The target is a leucine-rich repeat domain-containing protein from an unclassified Symploca.

Target sequence: MSQLLAGYAKASFESEKDQYSIGYAIGLGWDVFERGTYLLQVLSNLEILDLRGTQISDVTPLSRLTQLKQLYLLGTQVTDVSPLSKLTQLKNLNLFGTQVKDISPLSKLLQLKNLNLFKTQVKDITPLSRLIQFKQLDLSGTQVTDISPLSRLIQFKQLDLSETQVTDLSPLSELTQLKDLNLSGTQVTDVSPLEHLPSLTIYTSDEDKIEQWRSIGMNVKQESEFRWQLRYTL

Starting minibinder sequence: LEELLRRAREAVREAEAADLAGARRMSEELNRLLTEARREGGSSPPDIMIFVEFSFLFDEMYEILKRKKEEAQ

In silico complex, binder last:
């Protein structure tokens, strides 16, 4: 396993194309990886780990990879992220399409900048409230309704709230660096809390709302024009 | 959802064969297809795996565009 992990780690640093191909193949042998504690110790310098689409469910072995800055678990069977609280250098975390519900362990990740929770079971984002380096968050398709925890995250650039039950945008009123906000499939009708945000573009799929919000001076575009600024946030 | 993925793979193949302008148009098409997929798809394991494939296609498109930009110089 150390050669496999060493090969994966090397691909993660040297070739972006090889990273996800190797990560996908490695995921098929995850049981060997979980049993190979020696191999994890040898690879403790890993900064990028891509396990998307693999069958992993237990991330306890990852708690030793304390140099990780980017972790991709999208499409895995992970539910318990408690072991990730040790990964305090994480800047990018992708949990898209996992069964994660409780993100309390993420409150320890003070360097976190980008988080993807698309189609997870998350409802409570209070654990994110002190992650002041946050820049990008995908909450689309979650059960989140209260975004007040985001109100002090002044470095926010992009937020996807599509397909959520959020209605009150007042927590975002002071996020002057917010550039892109996706509101497609929400029940939001009042965007006036955001009218002072100097560079904001709002995205929606609702043509009537595009017209309405433009009429009060907002910059509004079709949802299909929304793009994440960082490559690995998808 | 499967149809959207099939079209997404086609967009990536077309981008590889095109010049920079054509590859950019295919990248826009890929983004539109993902947007539609996110509205159509649910949280079932088969749907999530399709989204995983979309994520790989986006990485591939990024590399295609990077190469095409260098070729245009």
């Amino acid at each position: 396993m150390s050669q496999l992990l060493a090969g994966y780690a090397k691909a993660s640093f040297e070739s972006e194309k090889d990273q996800y191909s190797i990560g996908y193949a490695i995921g098929l042998g995850w049981d060997v990886f979980e049993r190979g504690t020696y191999l994890l110790q040898v690879l403790s310098n890993l900064e990028i780990l891509d396990l998307r689409g693999t069958q992993i469910s237990d991330v306890t072995p990852l708690s030793r990879l304390t140099q990780l800055k980017q972790l991709y678990l999208l499409g895995t069977q992970v539910t318990d992220v408690s072991p990730l609280s040790k990964l305090t250098q994480l800047k990018n975390l992708n949990l898209f399409g996992t069964q994660v519900k409780d993100i309390s362990p993420l409150s320890k990740l003070l360097q976190l900048k980008n988080l993807n929770l698309f189609k997870t079971q998350v409802k409570d984002i209070t654990p994110l409230s002190r992650l002041i380096q946050f820049k990008q968050l995908d909450l689309s398709g979650t059960q989140v309704t209260d975004i007040s925890p985001l109100s002090r995250l002044i470095q926010f650039k992009q937020l996807d709230l599509s397909e959520t039950q959020v209605t009150d945008l007042s927590p975002l009123s002071e996020l002057t660096q917010l550039k892109d906000l996706n509101l497609s499939g929400t029940q939001v009708t009042d965007v006036s809390p955001l009218e002072h945000l100097p560079s904001l573009t709002i995205y929606t799929s609702d043509e009537d709302k595009i017209e309405q919000w433009r009429s009060i001076g907002m910059n509004v575009k079709q949802e299909s024009e929304f793009r994440w600024q960082l490559r690995y946030t998808l | 959802l499967e149809e959207l993925l099939r079209r997404a793979r086609e967009a990536v193949r077309e981008a590889e064969a095109a010049d920079l302008a054509g590859a950019r148009r295919m990248s826009e098409e890929l983004n539109r297809l993902l947007t539609e997929a996110r509205r159509e798809g649910g949280s079932s394991p088969p749907d999530i795996m399709i989204f995983v494939e979309f994520s790989f296609l986006f990485d591939e498109m990024y590399e295609i565009l990077k190469r095409k930009k260098e070729e245009a110089q």

All structures and effects on binding described here are computed predictions rather than measurements.

## Round 1: T35L/S43P

From what the model says, T35L/S43P likely diminishes binding sharply. In the starting design, T35 on binder helix 2 rests against target E223 and S224, while the loop residue S43 only grazes target K119. The variant cannot be placed reliably on the target. A bulkier leucine or a stiffer loop could be responsible, and neither change is kept.

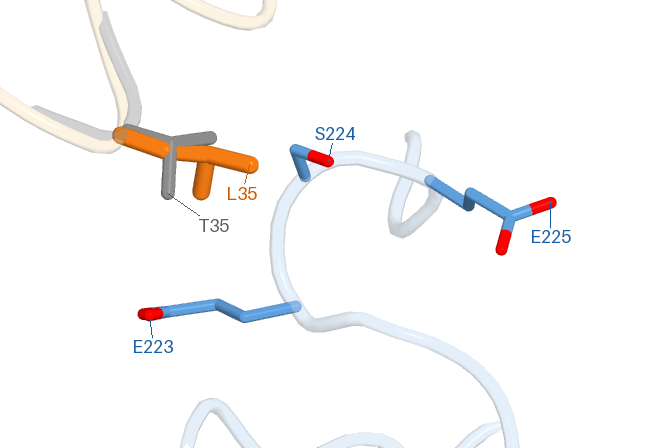
T35L is overlaid on the earlier pose near target E223, S224 and E225, with the old side chain gray, the new one orange and target residues blue. Each close-up shows one of several predicted models, with close polar atoms joined by dashes; the description keeps to bonds found in a majority of the models.

## Round 2: E28D/D59S

E28D/D59S, compared with the running best, is predicted to reduce affinity greatly. Binder E28 on helix 2 hardly reaches target R227, whereas D59 on helix 3 forms salt bridges with target R52 and R231. No dependable complex emerges, plausibly because serine removes the negative charge facing those arginines. The starting design stays.

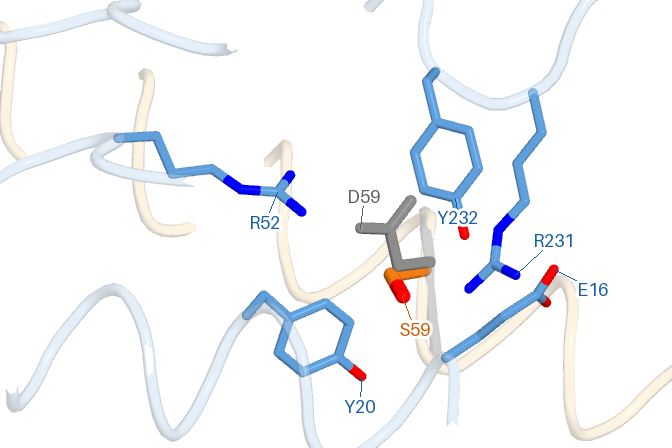
D59S is overlaid on the earlier pose near target R52, R231 and Y232.

## Round 3: E28D/S43N

The E28D/S43N variant's modelled engagement with the target likely remains steady. Marginal contacts become definite: binder D28 pairs with target R227, and binder N43 lies against target K119. Binder D59 also meets target Y232. These additions bring no clear benefit, so the changes are dropped, but the tolerance of E28D points to D59S as the problem in round 2.

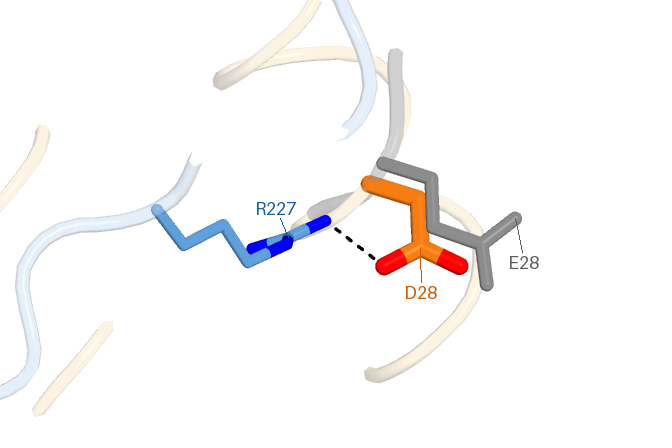
E28D is shown beside target R227.

## Round 4: T35R/D59E

The predicted effect of T35R/D59E on binding, relative to the running best, is a large reduction. A long, charged arginine replaces the binder threonine beside target E223 and S224, and the acid facing target R52 and R231 grows by one carbon. Although the charges look complementary, the variant's placement is uncertain. Either side chain may be too long, and both are discarded.

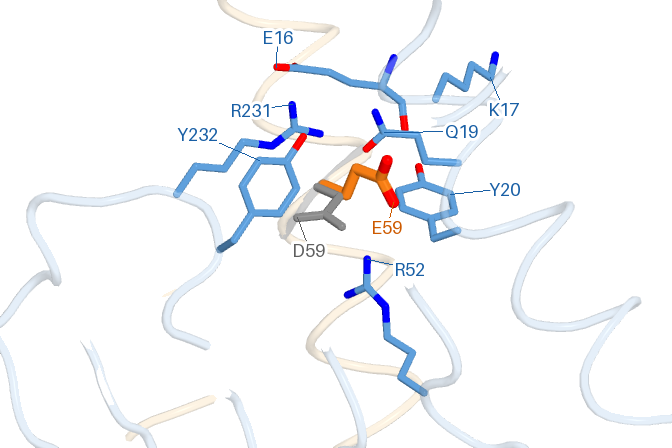
D59E is overlaid on the earlier pose near target R52, R231 and Y232.

## Round 5: R38V/E60Y

According to the model, R38V/E60Y likely weakens binding severely. Binder R38 on helix 2 lies against target F118 and forms salt bridges with target D138 and D160, while E60 on helix 3 has no consistent partner. Valine lacks arginine's reach and charge, which may explain why no convincing bound arrangement appears. The running best is unchanged.

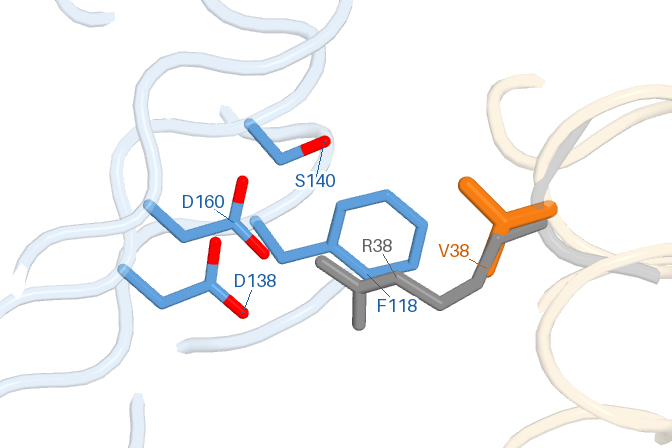
R38V is overlaid on the earlier pose near target F118, D138 and D160.

## Round 6: F58S

F58S is predicted to leave affinity far below that of the running best. Binder F58 on helix 3 makes a hydrophobic contact with target L234, and with serine there the model cannot settle on a binding position. The loss belongs to this change alone, suggesting that the site needs nonpolar bulk, whether for the interface or the binder's own fold. F58 stays.

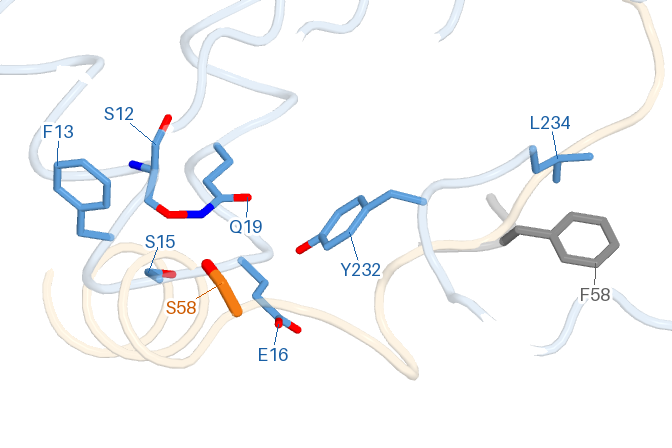
F58S is overlaid on the earlier pose near target F13, Y232 and L234.

## Round 7: G42R/D59Y/E63H

With G42R/D59Y/E63H, computed engagement likely fades substantially. Binder G42 in the loop only brushes target K119, but on helix 3, D59 pairs with target R52 and R231, and E63 with target R231. Removing these acids may be what leaves the variant without a reliable placement, although losing the flexible glycine could contribute. The changes are set aside.

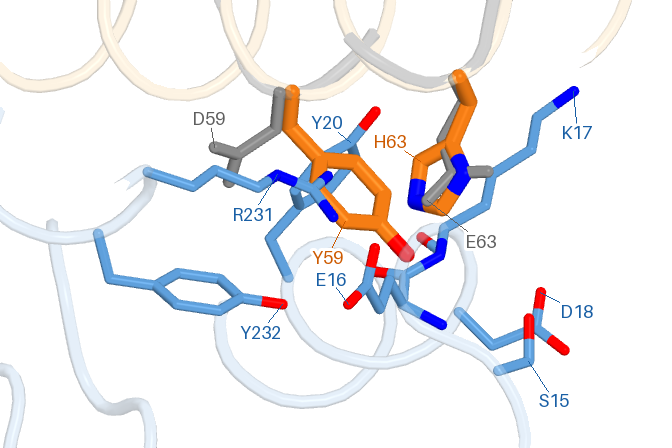
D59Y/E63H is overlaid on the earlier pose near target Y20, R231 and Y232.

## Round 8: F51K/E53R

What F51K/E53R does to predicted binding, relative to the running best, is improve it. Both positions lie on binder helix 3. F51 touches target F96 and F118; lysine keeps only the F96 contact and brings its charge near the similarly charged target K119. Binder position 53 has no lasting target contact before or after.

Elsewhere, binder I48 gains contact with target F96, and binder D59 with target Y232. Binder G41 loses its backbone hydrogen bond to target K119, and binder F58 its contact with target L234. These mixed shifts do not explain the gain. Both changes enter the running best.

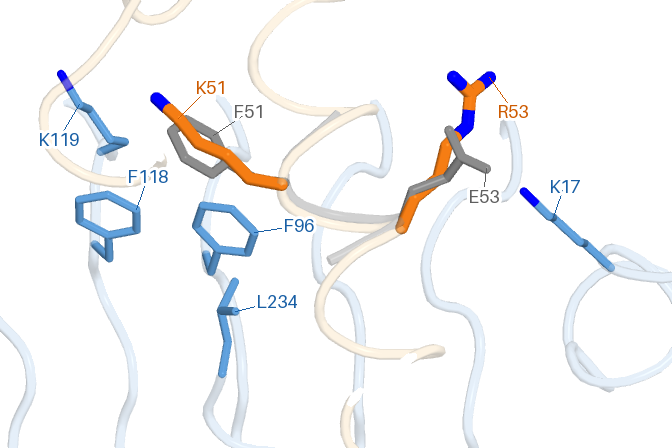
F51K/E53R is shown with target F96, F118 and K119.

## Round 9: E28D/R39F/D59N

The model indicates that E28D/R39F/D59N likely diminishes binding greatly. Binder E28 barely reaches target R227, but R39 on helix 2 hydrogen-bonds to target S162 and pairs with target E163 and E223. Binder D59 pairs with target R52. Neither phenylalanine nor asparagine can form these salt bridges, a plausible reason that no trustworthy complex results. None of the changes is retained.

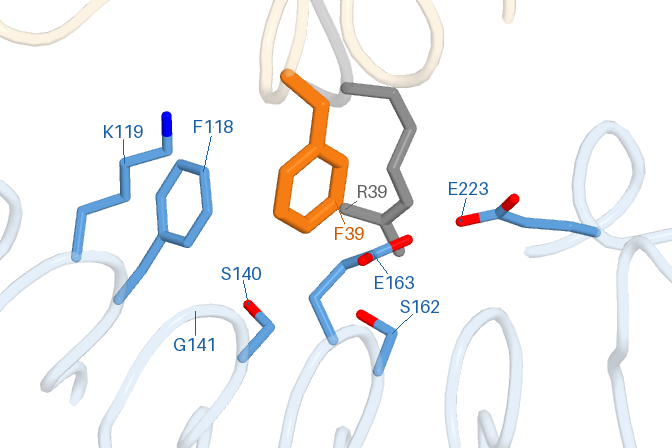
R39F is shown with target S162, E163 and E223.

## Round 10: R9M/M49E/E63K

R9M/M49E/E63K, compared with the running best, is predicted to reduce affinity steeply. Binder R9 on helix 1 makes no regular target contact. On helix 3, M49 covers target G53 and E63 pairs with target R231. The variant's bound position is unresolved, perhaps because glutamate puts charge into a packing site or lysine repels the arginine. The running best stands.

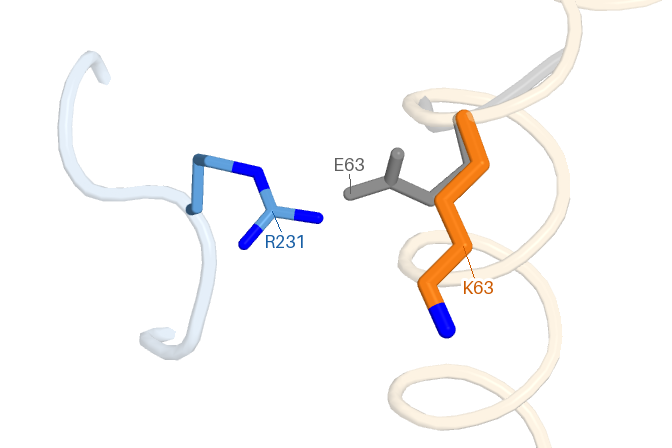
E63K is overlaid on the earlier pose beside target R231.

## Round 11: S43K

The S43K variant's predicted engagement likely holds steady. Where the binder's loop serine skims target K119, lysine rests against it and hydrogen-bonds to the backbone of target T120 and G141. Binder K51 also reaches target F118. As with asparagine in round 3, extra contacts here give no evident advantage, and S43 remains.

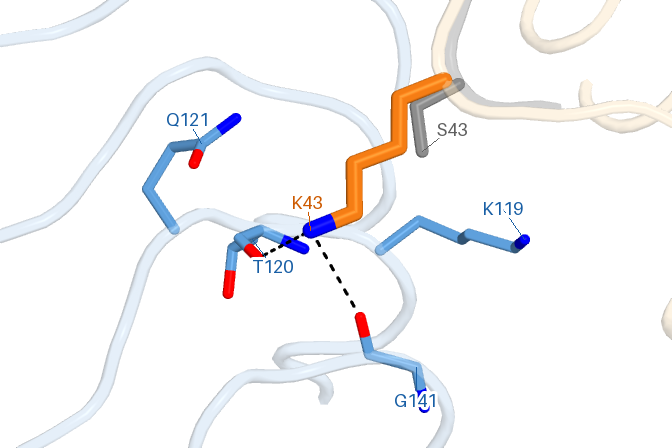
S43K is shown with target K119, T120 and G141.

## Round 12: N31T/R38M

The computed effect of N31T/R38M is to reduce binding far below the running best. On helix 2, binder N31 hydrogen-bonds to the backbone of target S224 and F226, and binder R38 pairs with target D138 and D160. Threonine may be too short for the former role, and methionine lacks the charge for the latter. The variant has no secure placement and is dropped.

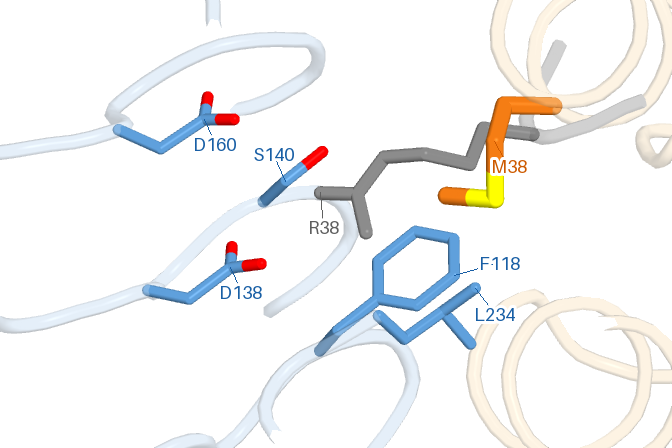
R38M is overlaid on the earlier pose near target F118, D138 and D160.

## Round 13: V52P/S55D/Y62L

From what the model says, V52P/S55D/Y62L likely diminishes binding drastically. On helix 3, binder V52 sits against target R52, L74 and F96, binder S55 hydrogen-bonds to target R52, and binder Y62 leans on target R231. No reliable complex is obtained. Proline may distort the helix, but its effect cannot be separated from the others, and all are discarded.

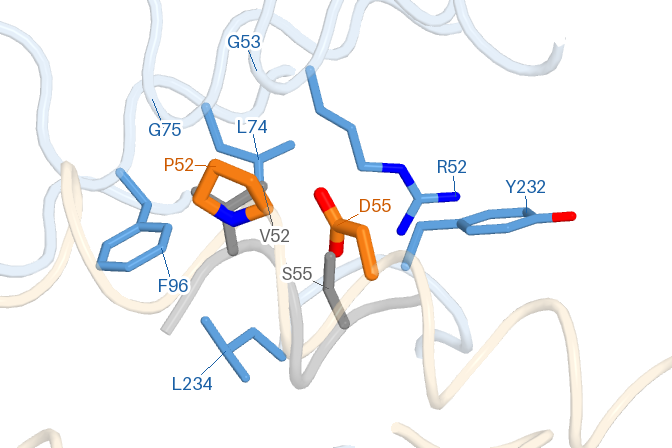
V52P/S55D is overlaid on the earlier pose near target R52, L74 and F96.

## Round 14: I48W/E63D

Against the running best, I48W/E63D is predicted to lower affinity greatly. Binder I48 on helix 3 fits against target F96 and G97, where tryptophan may be too large. Aspartate at binder position 63 keeps the charge but may fall short of target R231. With the variant's placement uncertain, both explanations are tentative. Neither change is kept.

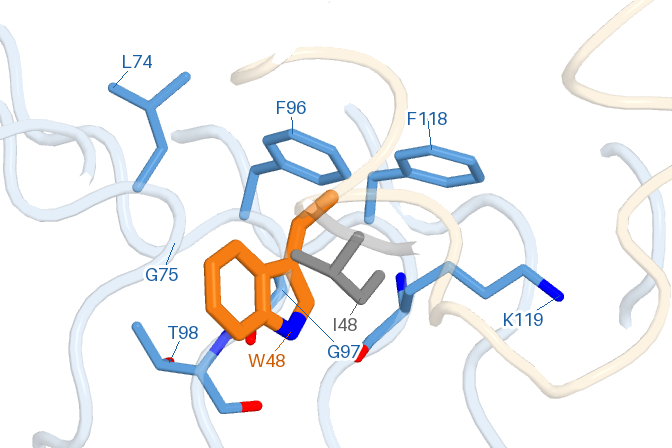
I48W is overlaid on the earlier pose near target F96, G97 and K119.

## Round 15: E28D

With E28D alone, modelled engagement likely remains steady. The shorter binder acid again turns a glancing contact with target R227 into a salt bridge, which may be worth little if water competes for the charges. E28D is not adopted, and its neutrality suggests that the accompanying changes cause the loss in round 9.

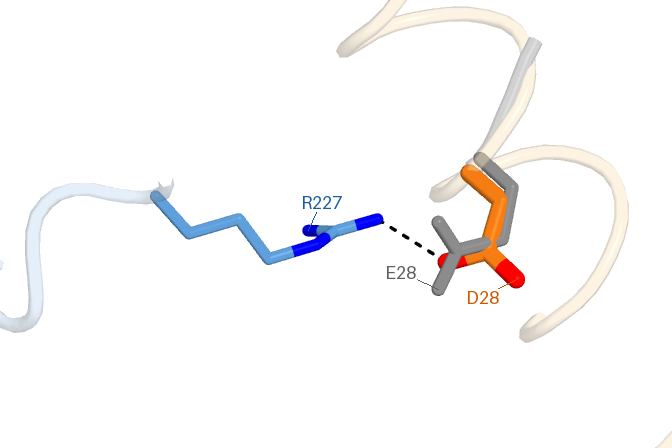
E28D is shown next to target R227.

## Round 16: P45R

What P45R does to computed binding, relative to the running best, is improve it. Binder P45, early in helix 3, has no stable target contact, whereas arginine donates a hydrogen bond to the backbone of target G75. Its reach plausibly accounts for the gain, though removing proline may also matter. Binder V52 loses contact with target L74, and binder E63 its salt bridge to target R231. P45R joins the running best.

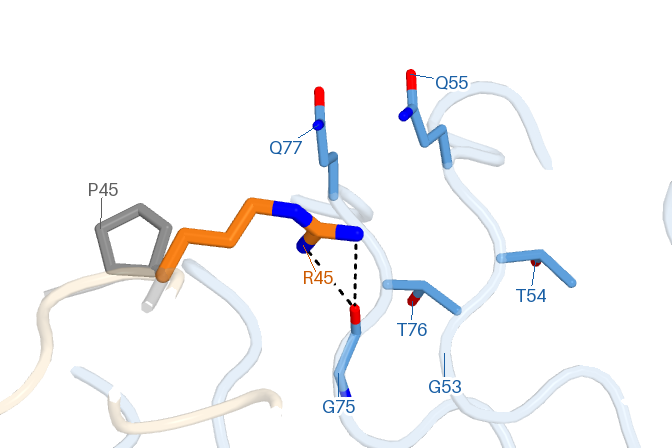
P45R is shown with target G75, T76 and Q77.

## Round 17: S43F/I48F/V52T

According to the model, S43F/I48F/V52T likely weakens binding severely. Beforehand, binder S43 grazes target K119, binder I48 meets target F96 and G97, and binder V52 meets target R52. The variant cannot be positioned with confidence and is dropped. Crowding by an aromatic ring at 48 would agree with round 14, but polar T52 or bulky F43 could also be responsible.

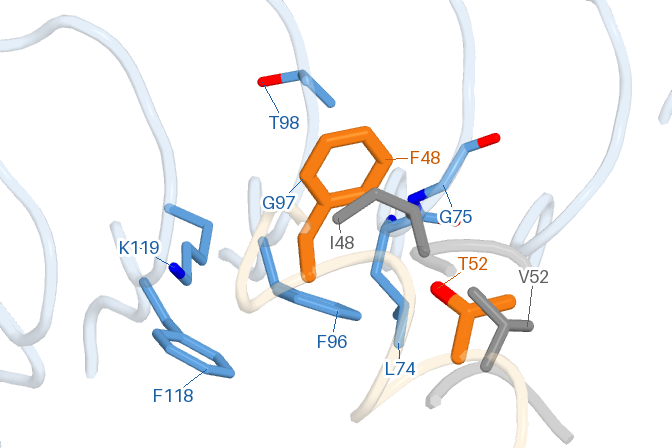
I48F/V52T is overlaid on the earlier pose near target L74, F96 and G97.

## Round 18: L34Y/T35V/K51L

The L34Y/T35V/K51L variant's predicted engagement with the target likely intensifies. On binder helix 2, Y34 keeps leucine's contact with target L234 and extends its ring to target W228. Binder V35, similar in shape to threonine, stays against target E223 and S224.

Binder L51 touches target F118 as well as F96 and removes the positive charge near target K119, which now hydrogen-bonds to the backbone of binder G41 and G42. Better packing and relief of repulsion are both plausible causes, but no change is isolated. All three are carried forward.

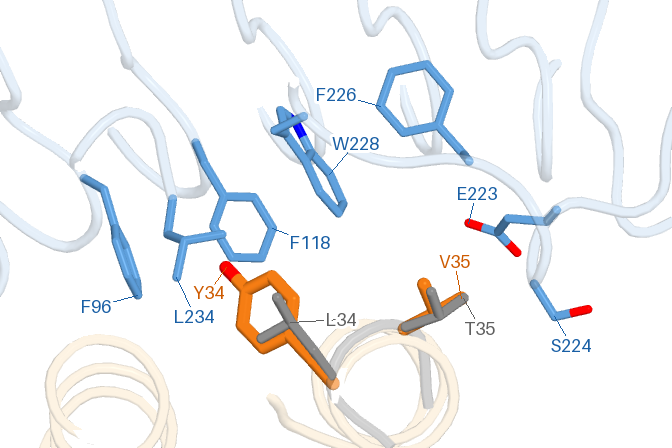
L34Y/T35V is shown with target E223, S224, W228 and L234.

## The final design

The overall best is the round 18 design, which differs from the start by L34Y/T35V/P45R/F51L/E53R. It is predicted to bind far better than the starting design, and its interface is modelled with confidence.

Final sequence: LEELLRRAREAVREAEAADLAGARRMSEELNRLYVEARREGGSSRPDIMILVRFSFLFDEMYEILKRKKEEAQ

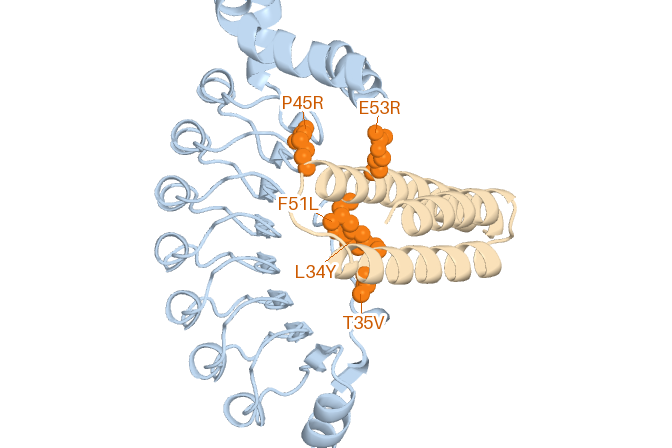
The final complex is shown with the target pale blue, the binder pale orange and side chains that differ from the start as orange spheres.

## What this target wants from a binder

The predictions favor complementary charges on two binder helices. Helix 2 presents R38 to target D138 and D160, and R39 to target E223. Helix 3 presents D59 to target R52, and E63 to target R231, a pairing present again in the final complex. Every variant altering these positions fares much worse, even with D59E or E63D, although each also carries other changes.

For packing, the predictions favor an aromatic residue at binder position 34 beside target W228 and L234, a compact branched one at 35, and phenylalanine at 58. Aliphatic I48 and L51 suit the surface around target F96, while M49 and V52 cover target G53 and R52. Binder N31 and R45 supply hydrogen bonds to the target backbone, with P45R the only improvement traced to a single change.

The predictions disfavor serine at binder position 58 and, less certainly because the changes come in combination, larger residues at 35, aromatic rings at 48, an acid at 49 and proline at 52. Added contacts from binder positions 28 and 43 are tolerated but leave predicted affinity about the same.